# Fitting an antibody to a bacterial DUF4178 domain

The surface our antibody covers has a greasy patch rich in methionine, an exposed proline and tyrosine on a loop, and an acidic helix. It belongs to a bacterial DUF4178 domain-containing protein. Every structure and every verdict on binding here is computed, not measured.

Here is the target: MNYIGTWEFHSVGTLNENDEMVYMGAEEYLKSPMPYVDETDPEAVEDEIKERKRTIGGKIALCEEGELYMLQPLPEGVSQEQVDVAVKAGHIKLYDGMMTDDPMRWEERDGEVWLEVGMGMSDDGWVKLSDEEGFLNFMNIRYTKSE

And here is the starting antibody Fv: VH: QVQLVQSGAEVKKPGSSVKVSCKASGGTSKFDLTGWVRQAPGQGLEWVGSVFPAFFFLNYARKFQGRVTITADKSSNIAYMELTSLRFEDTAVYYCARGELAYNKKTSNNPSGGQDVWGQGTTVTVSS VL: QSALTQPPSASGSPGQSVTISCTGTYNVNNAFFSFSWYQQHAGKVPKLMIFETNMRASGVPDRFSGSKSGNTASLTVSGLQAEDEADYYCSSLDVFHFRYVFGGGTKLTVL

A model of the two together, with the target as the first chain:
């Protein structure tokens, strides 16, 4: 599989009542319960929905020189001028119009995608992102390649 | 081997601000979950905010939203927590804590959450 | 206002077992059931004892064990010793937004 390119949010993993991992698409995730939020507080609910939408808008960009960018959408209502100021101040970086930071490292090994996380974070400092279903899976979020 | 060393105790007046620093020995990683936790006298642990750089996550507990700012200086490995408009009930010990997230030997695809390294705490006293 | 409820106290005699509960306001389709337990002696910083519901942190004796059933996590201390007298906090991590919630704490007294 050619892994180079942009990968978009597909689904978020959760545990069902039998402690089995299942994945929710964007619509199901937005409607799912909010266990750490006071659902009687409209502002708290609104903030949680904004955070879930930020997750749903996330992407991964895999680049030829072994660079991996985690991408987040720009906040709603932010002008191009505000973005330019934040970039010049060093508060964010941009990649393809999305917010990012310094890239991480990835490698293809035996047809699989591996991400460098460092020696203290895994046995050899690397973790596998690719799965048998054709997703990239990172931190229980599945990403699918954009067309 | 990793140690978190925090700035010293502070005595502040109501309405003022405090900025607590937390320096990590041995550096930091995008996959370090850094949390700020406080404990008022005789009370339990209370989450203030967290940062996880790998996903650009910076979240604050709702009761502190608008009054707290968490930042980090990558070049010095120092994190900061600033709390403004201080009130008497903000009197507490403020901890920075770090946990290994991402992949342990048995949960390679499931992040494990736990703060296994704690700073020594910074006592903030809000007094007239 | 905590989403995690613990009993305010628990007690046992040396050599006995004590179980401390931590109950969330959980529902079925959530990966937020990864619980941790912290021990805090008076005047000390908290110490991680259990993570991922049932995994012992490094250096923690095997007489400390964790489990869950539904939305209730449990910390069991077997072979109770005097040094186990401390405050115990459960916590849960929202792994999608990296938010922690702490229970109110349980004061464990060794009689």
């Amino acid at each position: 599989m050619n892994y180079i390119g942009t990968w978009e949010f597909h689904s978020v993993g959760t545990l069902n009542e039998n402690d089995e991992m299942v994945y929710m698409g964007a619509e199901e995730y937005l409607k799912s319960p909010m266990p750490y939020v006071d659902e009687t507080d409209p502002e708290a609910v609104e903030d949680e929905i904004k955070e879930r939408k930020r997750t749903i808008g996330g992407k991964i960009a895999l680049c030829e020189e072994g660079e991996l960018y985690m991408l987040q959408p720009l906040p709603e209502g932010v002008s191009q001028e505000q973005v330019d100021v934040a970039v010049k101040a060093g508060h964010i970086k941009l990649y393809d119009g999305m917010m990012t930071d310094d890239p991480m490292r990835w490698e293809e090994r035996d047809g699989e995608v591996w991400l460098e996380v460092g020696m203290g974070m895994s046995d050899d400092g690397w973790v596998k992102l690719s799965d048998e279903e054709g997703f990239l899976n990172f931190m229980n979020i599945r990403y699918t390649k954009s067309e | 081997q990793v140690q978190l060393v925090q700035s010293g105790a502070e005595v502040k007046k109501p309405g003022s601000s405090v900025k607590v620093s937390c320096k990590a020995s041995g550096g930091t990683s995008k996959f370090d979950l850094t949390g700020w936790v406080r404990q008022a006298p005789g009370q339990g642990l209370e989450w203030v905010g967290s940062v996880f750089p790998a996903f650009f996550f910076l979240n604050y507990a709702r009761k502190f939203q608008g009054r707290v700012t968490i930042t980090a200086d990558k070049s010095s490995n120092i994190a900061y927590m600033e709390l403004t408009s201080l009130r008497f009930e903000d009197t507490a010990v403020y901890y920075c804590a770090r946990g290994e997230l991402a992949y342990n030997k048995k949960t390679s695809n499931n992040p494990s959450g736990g703060q296994d390294v704690w700073g020594q705490g910074t006592t903030v006293t809000v007094s007239s | 206002q905590s989403a995690l409820t613990q009993p305010p106290s628990a007690s046992g005699s040396p050599g006995q077992s004590v179980t401390i509960s931590c109950t969330g306001t959980y529902n079925v389709n959530n990966a937020f059931f990864s619980f941790s337990w912290y021990q805090q002696h008076a005047g000390k910083v908290p110490k991680l004892m259990i993570f991922e519901t049932n995994m012992r942190a490094s250096g923690v004796p095997d007489r400390f064990s964790g489990s869950k059933s539904g939305n209730t996590a449990s910390l069991t201390v077997s072979g109770l010793q005097a040094e186990d007298e401390a405050d115990y906090y459960c916590s849960s991590l929202d792994v999608f937004h990296f938010r922690y919630v702490f229970g109110g704490g349980t004061k464990l007294t060794v009689l």

Antibody residues carry HC or LC, for heavy or light chain, and are numbered sequentially along each chain. The baseline is our best design so far, and each new design is built on it and compared with it.

## 1. HC 100 and LC 29

With tyrosine in place of HC Glu100 and histidine in place of LC Asn29, the modelled interface is plausibly as stable as before. The tyrosine rests on target Met121, but the backbone hydrogen bond from LC 29 to target Thr14 disappears. Gain and loss may cancel. The baseline stays.

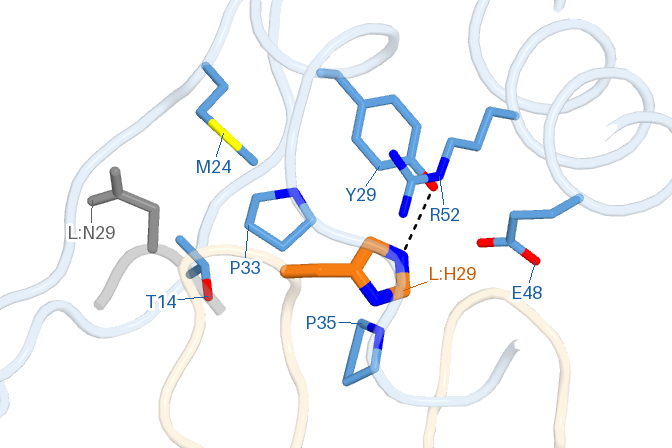
Histidine replacing LC Asn29 near target Thr14 and Pro33, old binder overlaid on the new pose, with the old side chain gray, the new orange and target residues blue. Here and below, any dashes link polar atoms that lie close in one sampled model; the text follows the consensus of the predictions, so the two can differ.

## 2. HC 29 and LC 92

Glutamine in place of HC Ser29, with tyrosine in place of LC Ser92, is a predicted setback. The small LC serine hydrogen-bonds to target Tyr36, and perhaps a ring cannot fit there. Neither newcomer holds a contact, so we keep both serines.

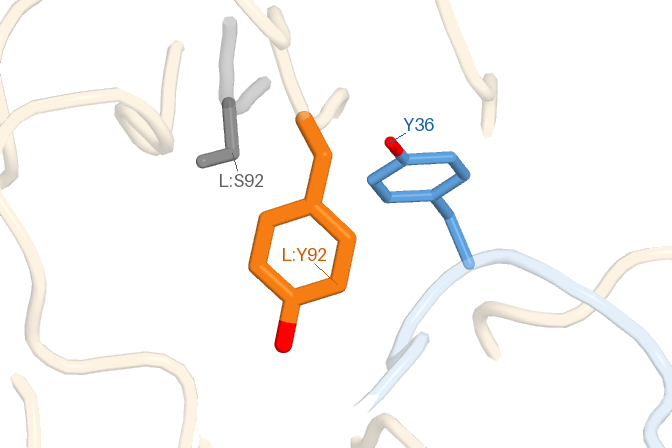
Tyrosine replacing LC Ser92, with target Tyr36.

## 3. HC 30, 101, 103 and 111

Take arginine in place of HC Lys30, tryptophan in place of HC Leu101, histidine in place of HC Tyr103 and glutamate in place of HC Pro111. This binder should bind about as avidly as the baseline, by prediction. Tryptophan reaches target Val117 and Phe138, and arginine and histidine add hydrogen bonds to the target's backbone. However, glutamate gives up proline's contact with target Met139, and HC Asn110 loses its bond to target Asn140. Nothing carries forward.

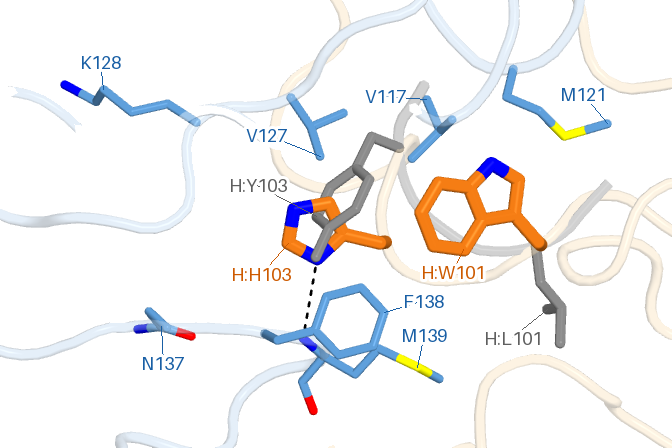
Histidine and tryptophan replacing HC Tyr103 and Leu101 near target Val117, Val127 and Phe138, old binder overlaid.

## 4. HC 101 and LC 97

With tyrosine in place of HC Leu101 and asparagine in place of LC His97, the modelled interface is plausibly more stable. Leucine only grazes the target, whereas tyrosine lies against its hydrophobic Val117 and Phe138. Asparagine trades histidine's contact with target Glu51 for a hydrogen bond to Glu48, a natural partner for an amide. Tryptophan reaches the same hydrophobic pair in design 3 without a net gain, so that contact alone may not explain this. Both mutations join the baseline.

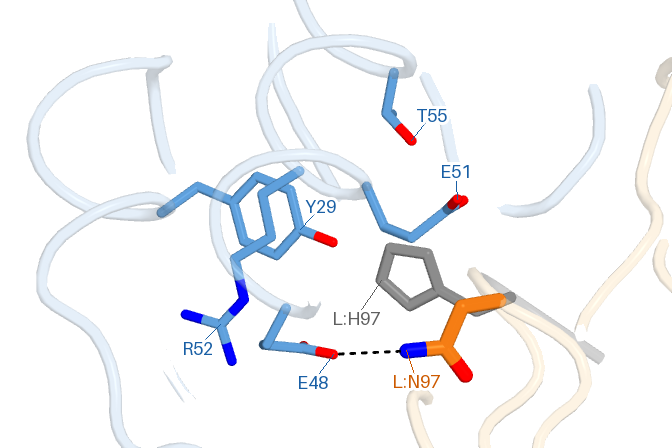
Asparagine replacing LC His97 near target Glu48 and Glu51.

## 5. HC 31 and 110, LC 29 and 32

Now we put isoleucine in place of HC Phe31, tyrosine in place of HC Asn110, isoleucine in place of LC Asn29 and glycine in place of LC Phe32. The prediction is a major setback. HC Phe31 sits among target Met104, Leu115, Val117, Met121 and Phe138, while neither isoleucine holds any contact. Glycine also surrenders the LC ring's contacts around target Met24 and Tyr29. Tyrosine does meet target Asn140, but we discard the set.

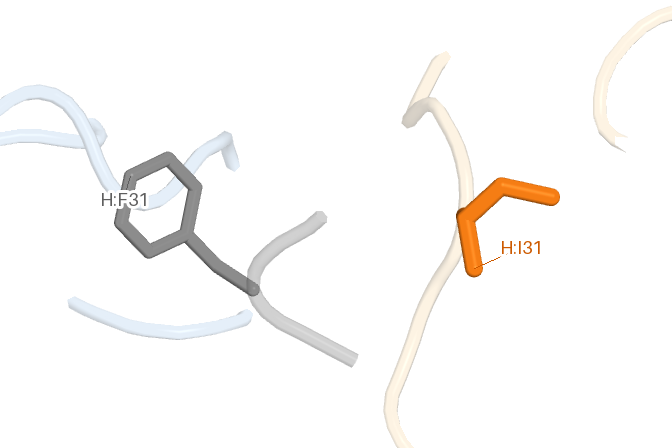
Isoleucine replacing HC Phe31, old binder overlaid, with no target residue close enough to draw.

## 6. HC 31 and 52

With isoleucine in place of HC Phe31 and glutamate in place of HC Phe52, the binder is expected to bind far less avidly. No reliable pose emerges, so we cannot read new contacts. Removing both rings from the greasy patch, and putting a charge where HC Phe52 meets target Met139, is a plausible cause. The baseline stands.

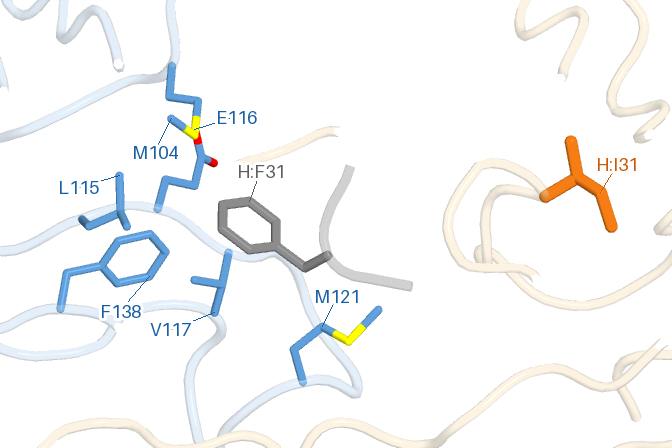
Isoleucine replacing HC Phe31, laid onto the earlier pose near target Met104, Val117 and Phe138.

## 7. HC 57 and 110, LC 32 and 94

Consider leucine in place of HC Phe57, tyrosine in place of HC Asn110, glycine in place of LC Phe32 and tyrosine in place of LC Asp94. The modelled interface is plausibly more stable. LC Asp94 sits near target Glu48, negative against negative. Tyrosine removes that repulsion and lies on target Pro35 and Tyr36. HC Tyr110 covers target Met139 and Asn140, leucine is marginal like its predecessor, and glycine again forfeits the ring's contacts. All four are adopted. Since two also appear in design 5, suspicion there shifts toward the isoleucines.

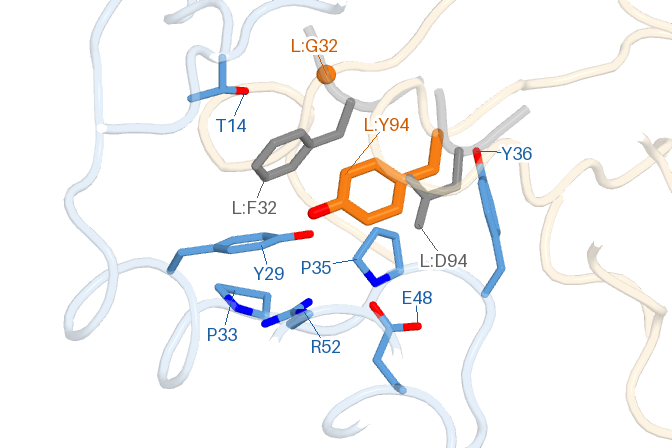
Tyrosine and glycine replacing LC Asp94 and Phe32 near target Pro35, Tyr36 and Glu48.

## 8. HC 31 and 108

Isoleucine in place of HC Phe31, with alanine in place of HC Ser108, is likely a major setback for predicted binding. HC 108 holds no contact either way. Isoleucine does reach the greasy patch this time, but HC Tyr101 loses target Val117 and LC Asn97 loses target Glu48. A branched side chain may support this arrangement less well than a flat ring. We keep the baseline.

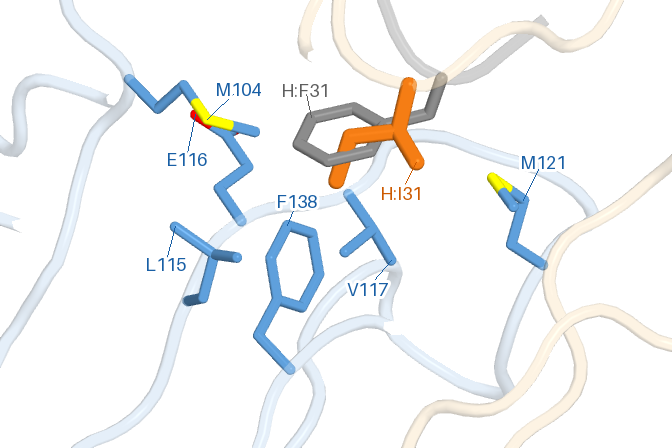
Isoleucine replacing HC Phe31 near target Met104, Val117, Met121 and Phe138.

## 9. HC 111 and LC 96

With phenylalanine in place of HC Pro111 and proline in place of LC Phe96, the binder is expected to bind more avidly. The new ring leaves target Met139 for Leu15 and Met21, both good hydrophobic partners. The new proline keeps target Thr14 and Tyr29 and trades Val12 and Gly13 for Met24. Notice that the pose shifts: HC Phe52 gains target Met121 and Phe138, while HC Phe31 leaves target Met104. The benefit may come from this reseating. Both mutations carry forward.

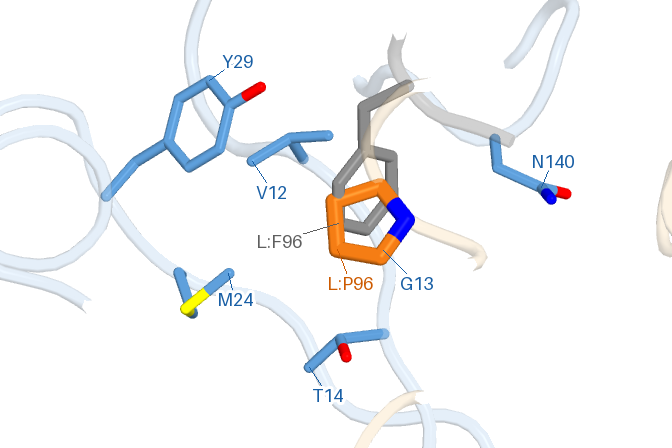
Proline replacing LC Phe96 near target Thr14, Met24 and Tyr29.

## 10. HC 52 and LC 97

With isoleucine in place of HC Phe52 and phenylalanine in place of LC Asn97, the modelled interface is plausibly far less stable. Isoleucine loses the ring's hold on target Met121, Phe138 and Met139. Phenylalanine finds target Thr55 and Ile141 but cannot hydrogen-bond to Glu48. Either loss could matter, and we take neither mutation.

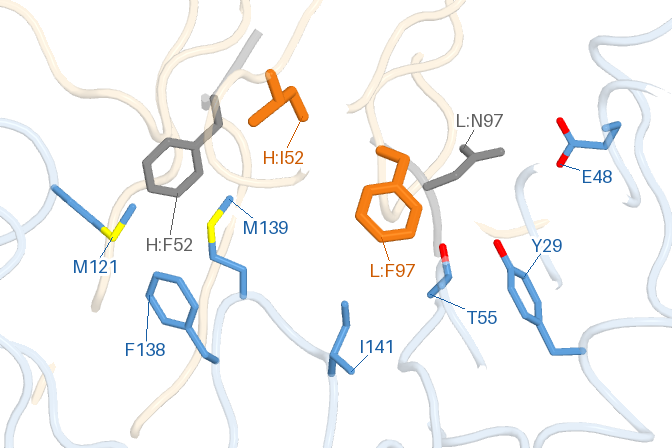
Phenylalanine and isoleucine replacing LC Asn97 and HC Phe52 near target Glu48, Thr55, Phe138 and Met139.

## 11. HC 55 and 58

Leucine in place of HC Phe55, with isoleucine in place of HC Leu58, is a predicted wash. Leucine loses target Met70 but keeps Phe138, Met139 and Ile141, and its backbone bonds to target Gln72. HC 58 holds no contact either way. The baseline is unchanged.

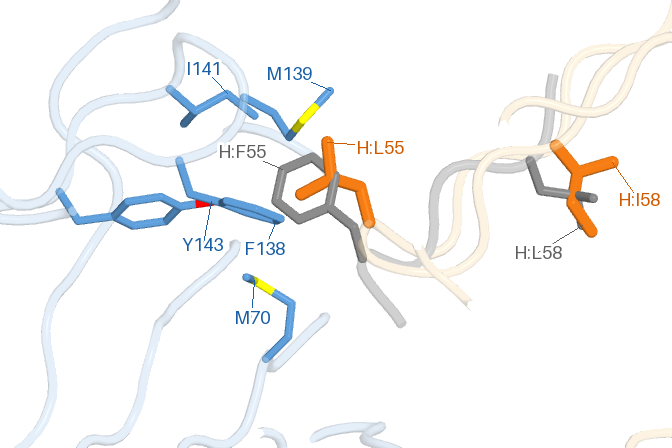
Leucine and isoleucine replacing HC Phe55 and Leu58, with target Met70, Phe138, Met139 and Ile141.

## 12. HC 102 and 108

With serine in place of HC Ala102 and alanine in place of HC Ser108, we expect the binder to bind about as avidly. Neither position grips the target before or after, and neither mutation is kept. Alanine's apparent harmlessness here points to HC 31 as the trouble in design 8.

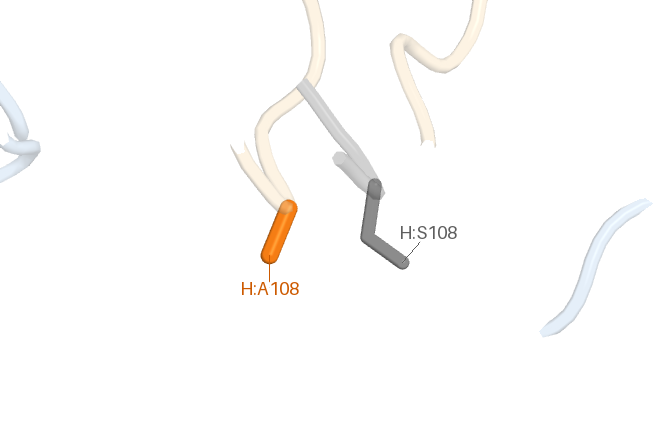
Alanine replacing HC Ser108, with no target residue close enough to draw.

## 13. LC 26 and 94

With glutamate in place of LC Tyr26 and asparagine in place of LC Tyr94, the modelled interface is plausibly far less stable. LC Tyr26 lies along target Pro33 to Pro35 and hydrogen-bonds to target Glu39 and the Met34 backbone. Glutamate does none of this, and Glu39 may repel it. Asparagine lets go of target Pro35 and Tyr36, and the pose shifts. Both tyrosines stay.

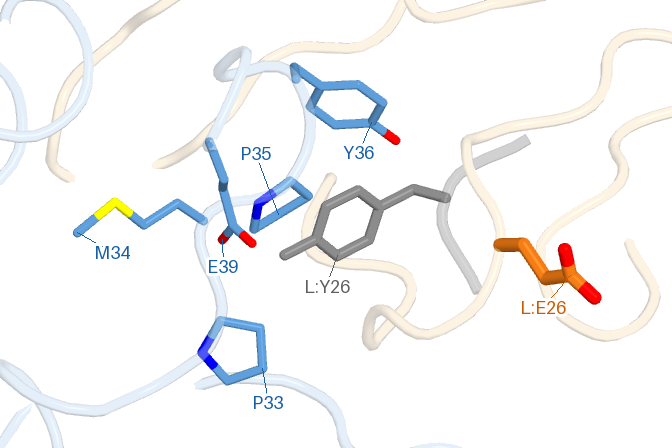
Glutamate replacing LC Tyr26 near target Pro33, Met34, Pro35 and Glu39.

## 14. HC 55 and LC 98

Leucine in place of HC Phe55, with tyrosine in place of LC Phe98, is likely a wash for predicted binding. Leucine again keeps its predecessor's partners except target Met70. Tyrosine exchanges packing against target Met139 for a hydrogen bond to its backbone, apparently an even trade. We keep the baseline.

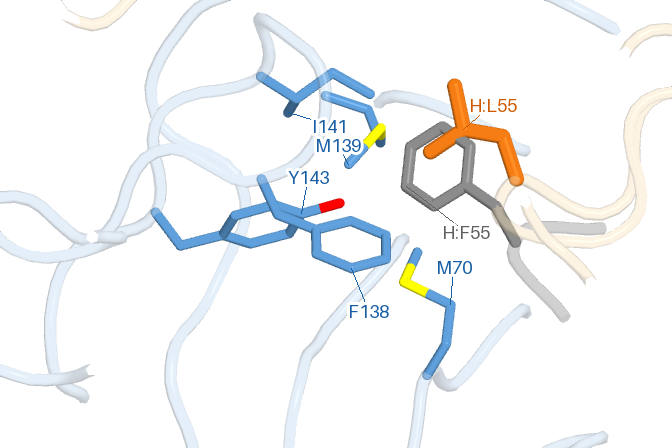
Leucine replacing HC Phe55 near target Met70, Phe138, Met139 and Ile141.

## 15. HC 33 and 53, LC 94 and 96

Take tyrosine in place of HC Leu33, serine in place of HC Pro53, serine in place of LC Tyr94 and tyrosine in place of LC Pro96. This binder is expected to bind less avidly. The HC positions hardly engage the target. LC Ser94 keeps target Tyr36 but loses Pro35. LC Tyr96 bonds to the backbone of target Gly13 and Asn140, yet the pose shifts and HC Phe52 and Phe55 both leave target Phe138. Those losses may outweigh the new bonds, and we drop the set.

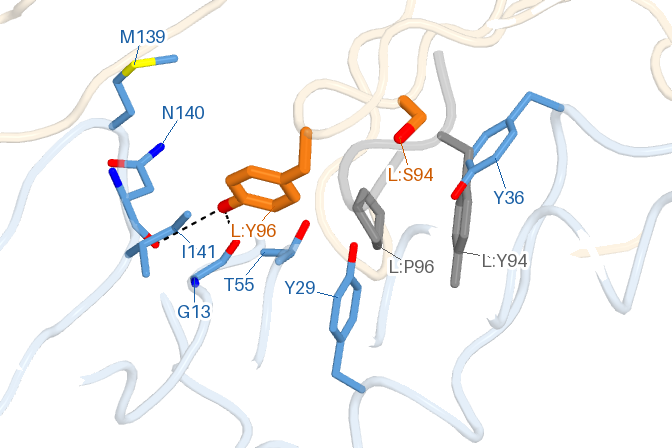
Tyrosine and serine replacing LC Pro96 and Tyr94 near target Gly13, Tyr36 and Asn140, old binder overlaid.

## 16. LC 29, 33, 95 and 98

With leucine in place of each of LC Asn29, Phe33 and Val95, and isoleucine in place of LC Phe98, the modelled interface is plausibly less stable. LC 29 is marginal already, and LC Leu33 preserves the contacts with target Pro35 and Tyr36. But LC Leu95 loses target Thr14 and Leu15, and LC Ile98 loses target Met139. Shape seems to matter even among hydrophobic residues. The baseline holds.

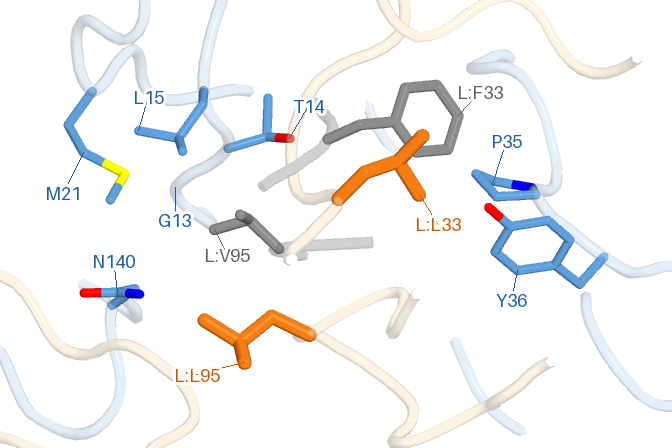
Leucines replacing LC Phe33 and Val95 near target Thr14, Leu15, Pro35 and Tyr36.

## 17. LC 31 and 99

Proline in place of LC Ala31, with phenylalanine in place of LC Arg99, is a predicted setback. Both firm up faint contacts, proline with target Asn16 and Glu17, phenylalanine with target Tyr36. HC Phe52 loses target Met121 and Phe138, but that also happens in neutral designs, so the contacts do not explain this result. Neither mutation is kept.

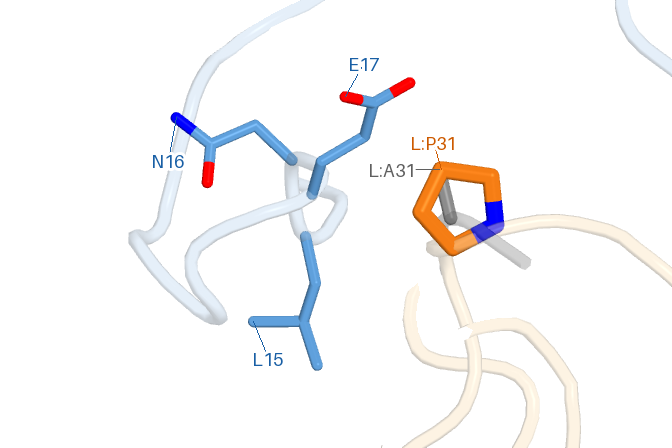
Proline replacing LC Ala31 near target Leu15, Asn16 and Glu17.

## What this target wants

Design 9, carrying the mutations from designs 4 and 7, is the best overall. Its modelled interface is confident, and it is predicted to bind far better than the start.

Here is its sequence: VH: QVQLVQSGAEVKKPGSSVKVSCKASGGTSKFDLTGWVRQAPGQGLEWVGSVFPAFFLLNYARKFQGRVTITADKSSNIAYMELTSLRFEDTAVYYCARGEYAYNKKTSNYFSGGQDVWGQGTTVTVSS VL: QSALTQPPSASGSPGQSVTISCTGTYNVNNAGFSFSWYQQHAGKVPKLMIFETNMRASGVPDRFSGSKSGNTASLTVSGLQAEDEADYYCSSLYVPNFRYVFGGGTKLTVL

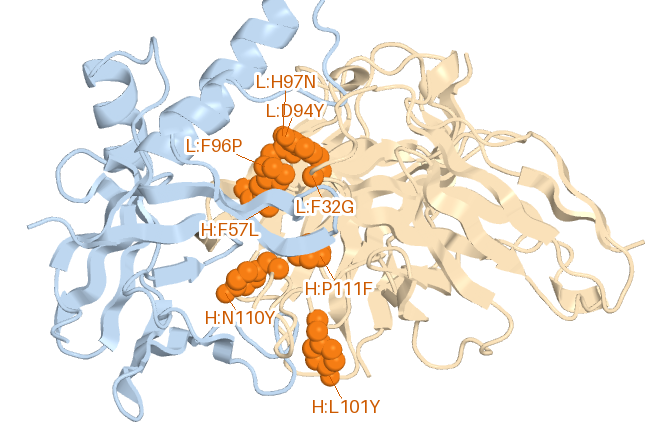
The final complex, target pale blue and binder pale orange, with side chains that differ from the start as orange spheres.

Because mutations arrive in groups, the lessons are inferences. The predictions favor aromatic rings at HC 52 and 110 over target Met121, Phe138 and Met139, with HC Phe56 on target Met70 and HC Phe111 on target Leu15 and Met21. HC 55 accepts phenylalanine or leucine. On the target's Pro35 and Tyr36 loop, they favor tyrosines at LC 26 and 94, with a small hydrogen-bonding serine at LC 92. Compact LC Val95 and Pro96 suit the strand around target Thr14, and LC Asn97 offers target Glu48 a hydrogen bond. HC Arg62, HC Lys74 and LC Lys68 pair with target acids, though no design tests them.

The predictions discourage acidic side chains near target Glu39 and Glu48, and trading away the rings at HC 31 and 52. Every design with isoleucine at HC 31 fares far worse, even though HC Phe31 has no firm contact in the final model. Above all, they favor judging the whole interface, since a new contact can accompany a poorer design.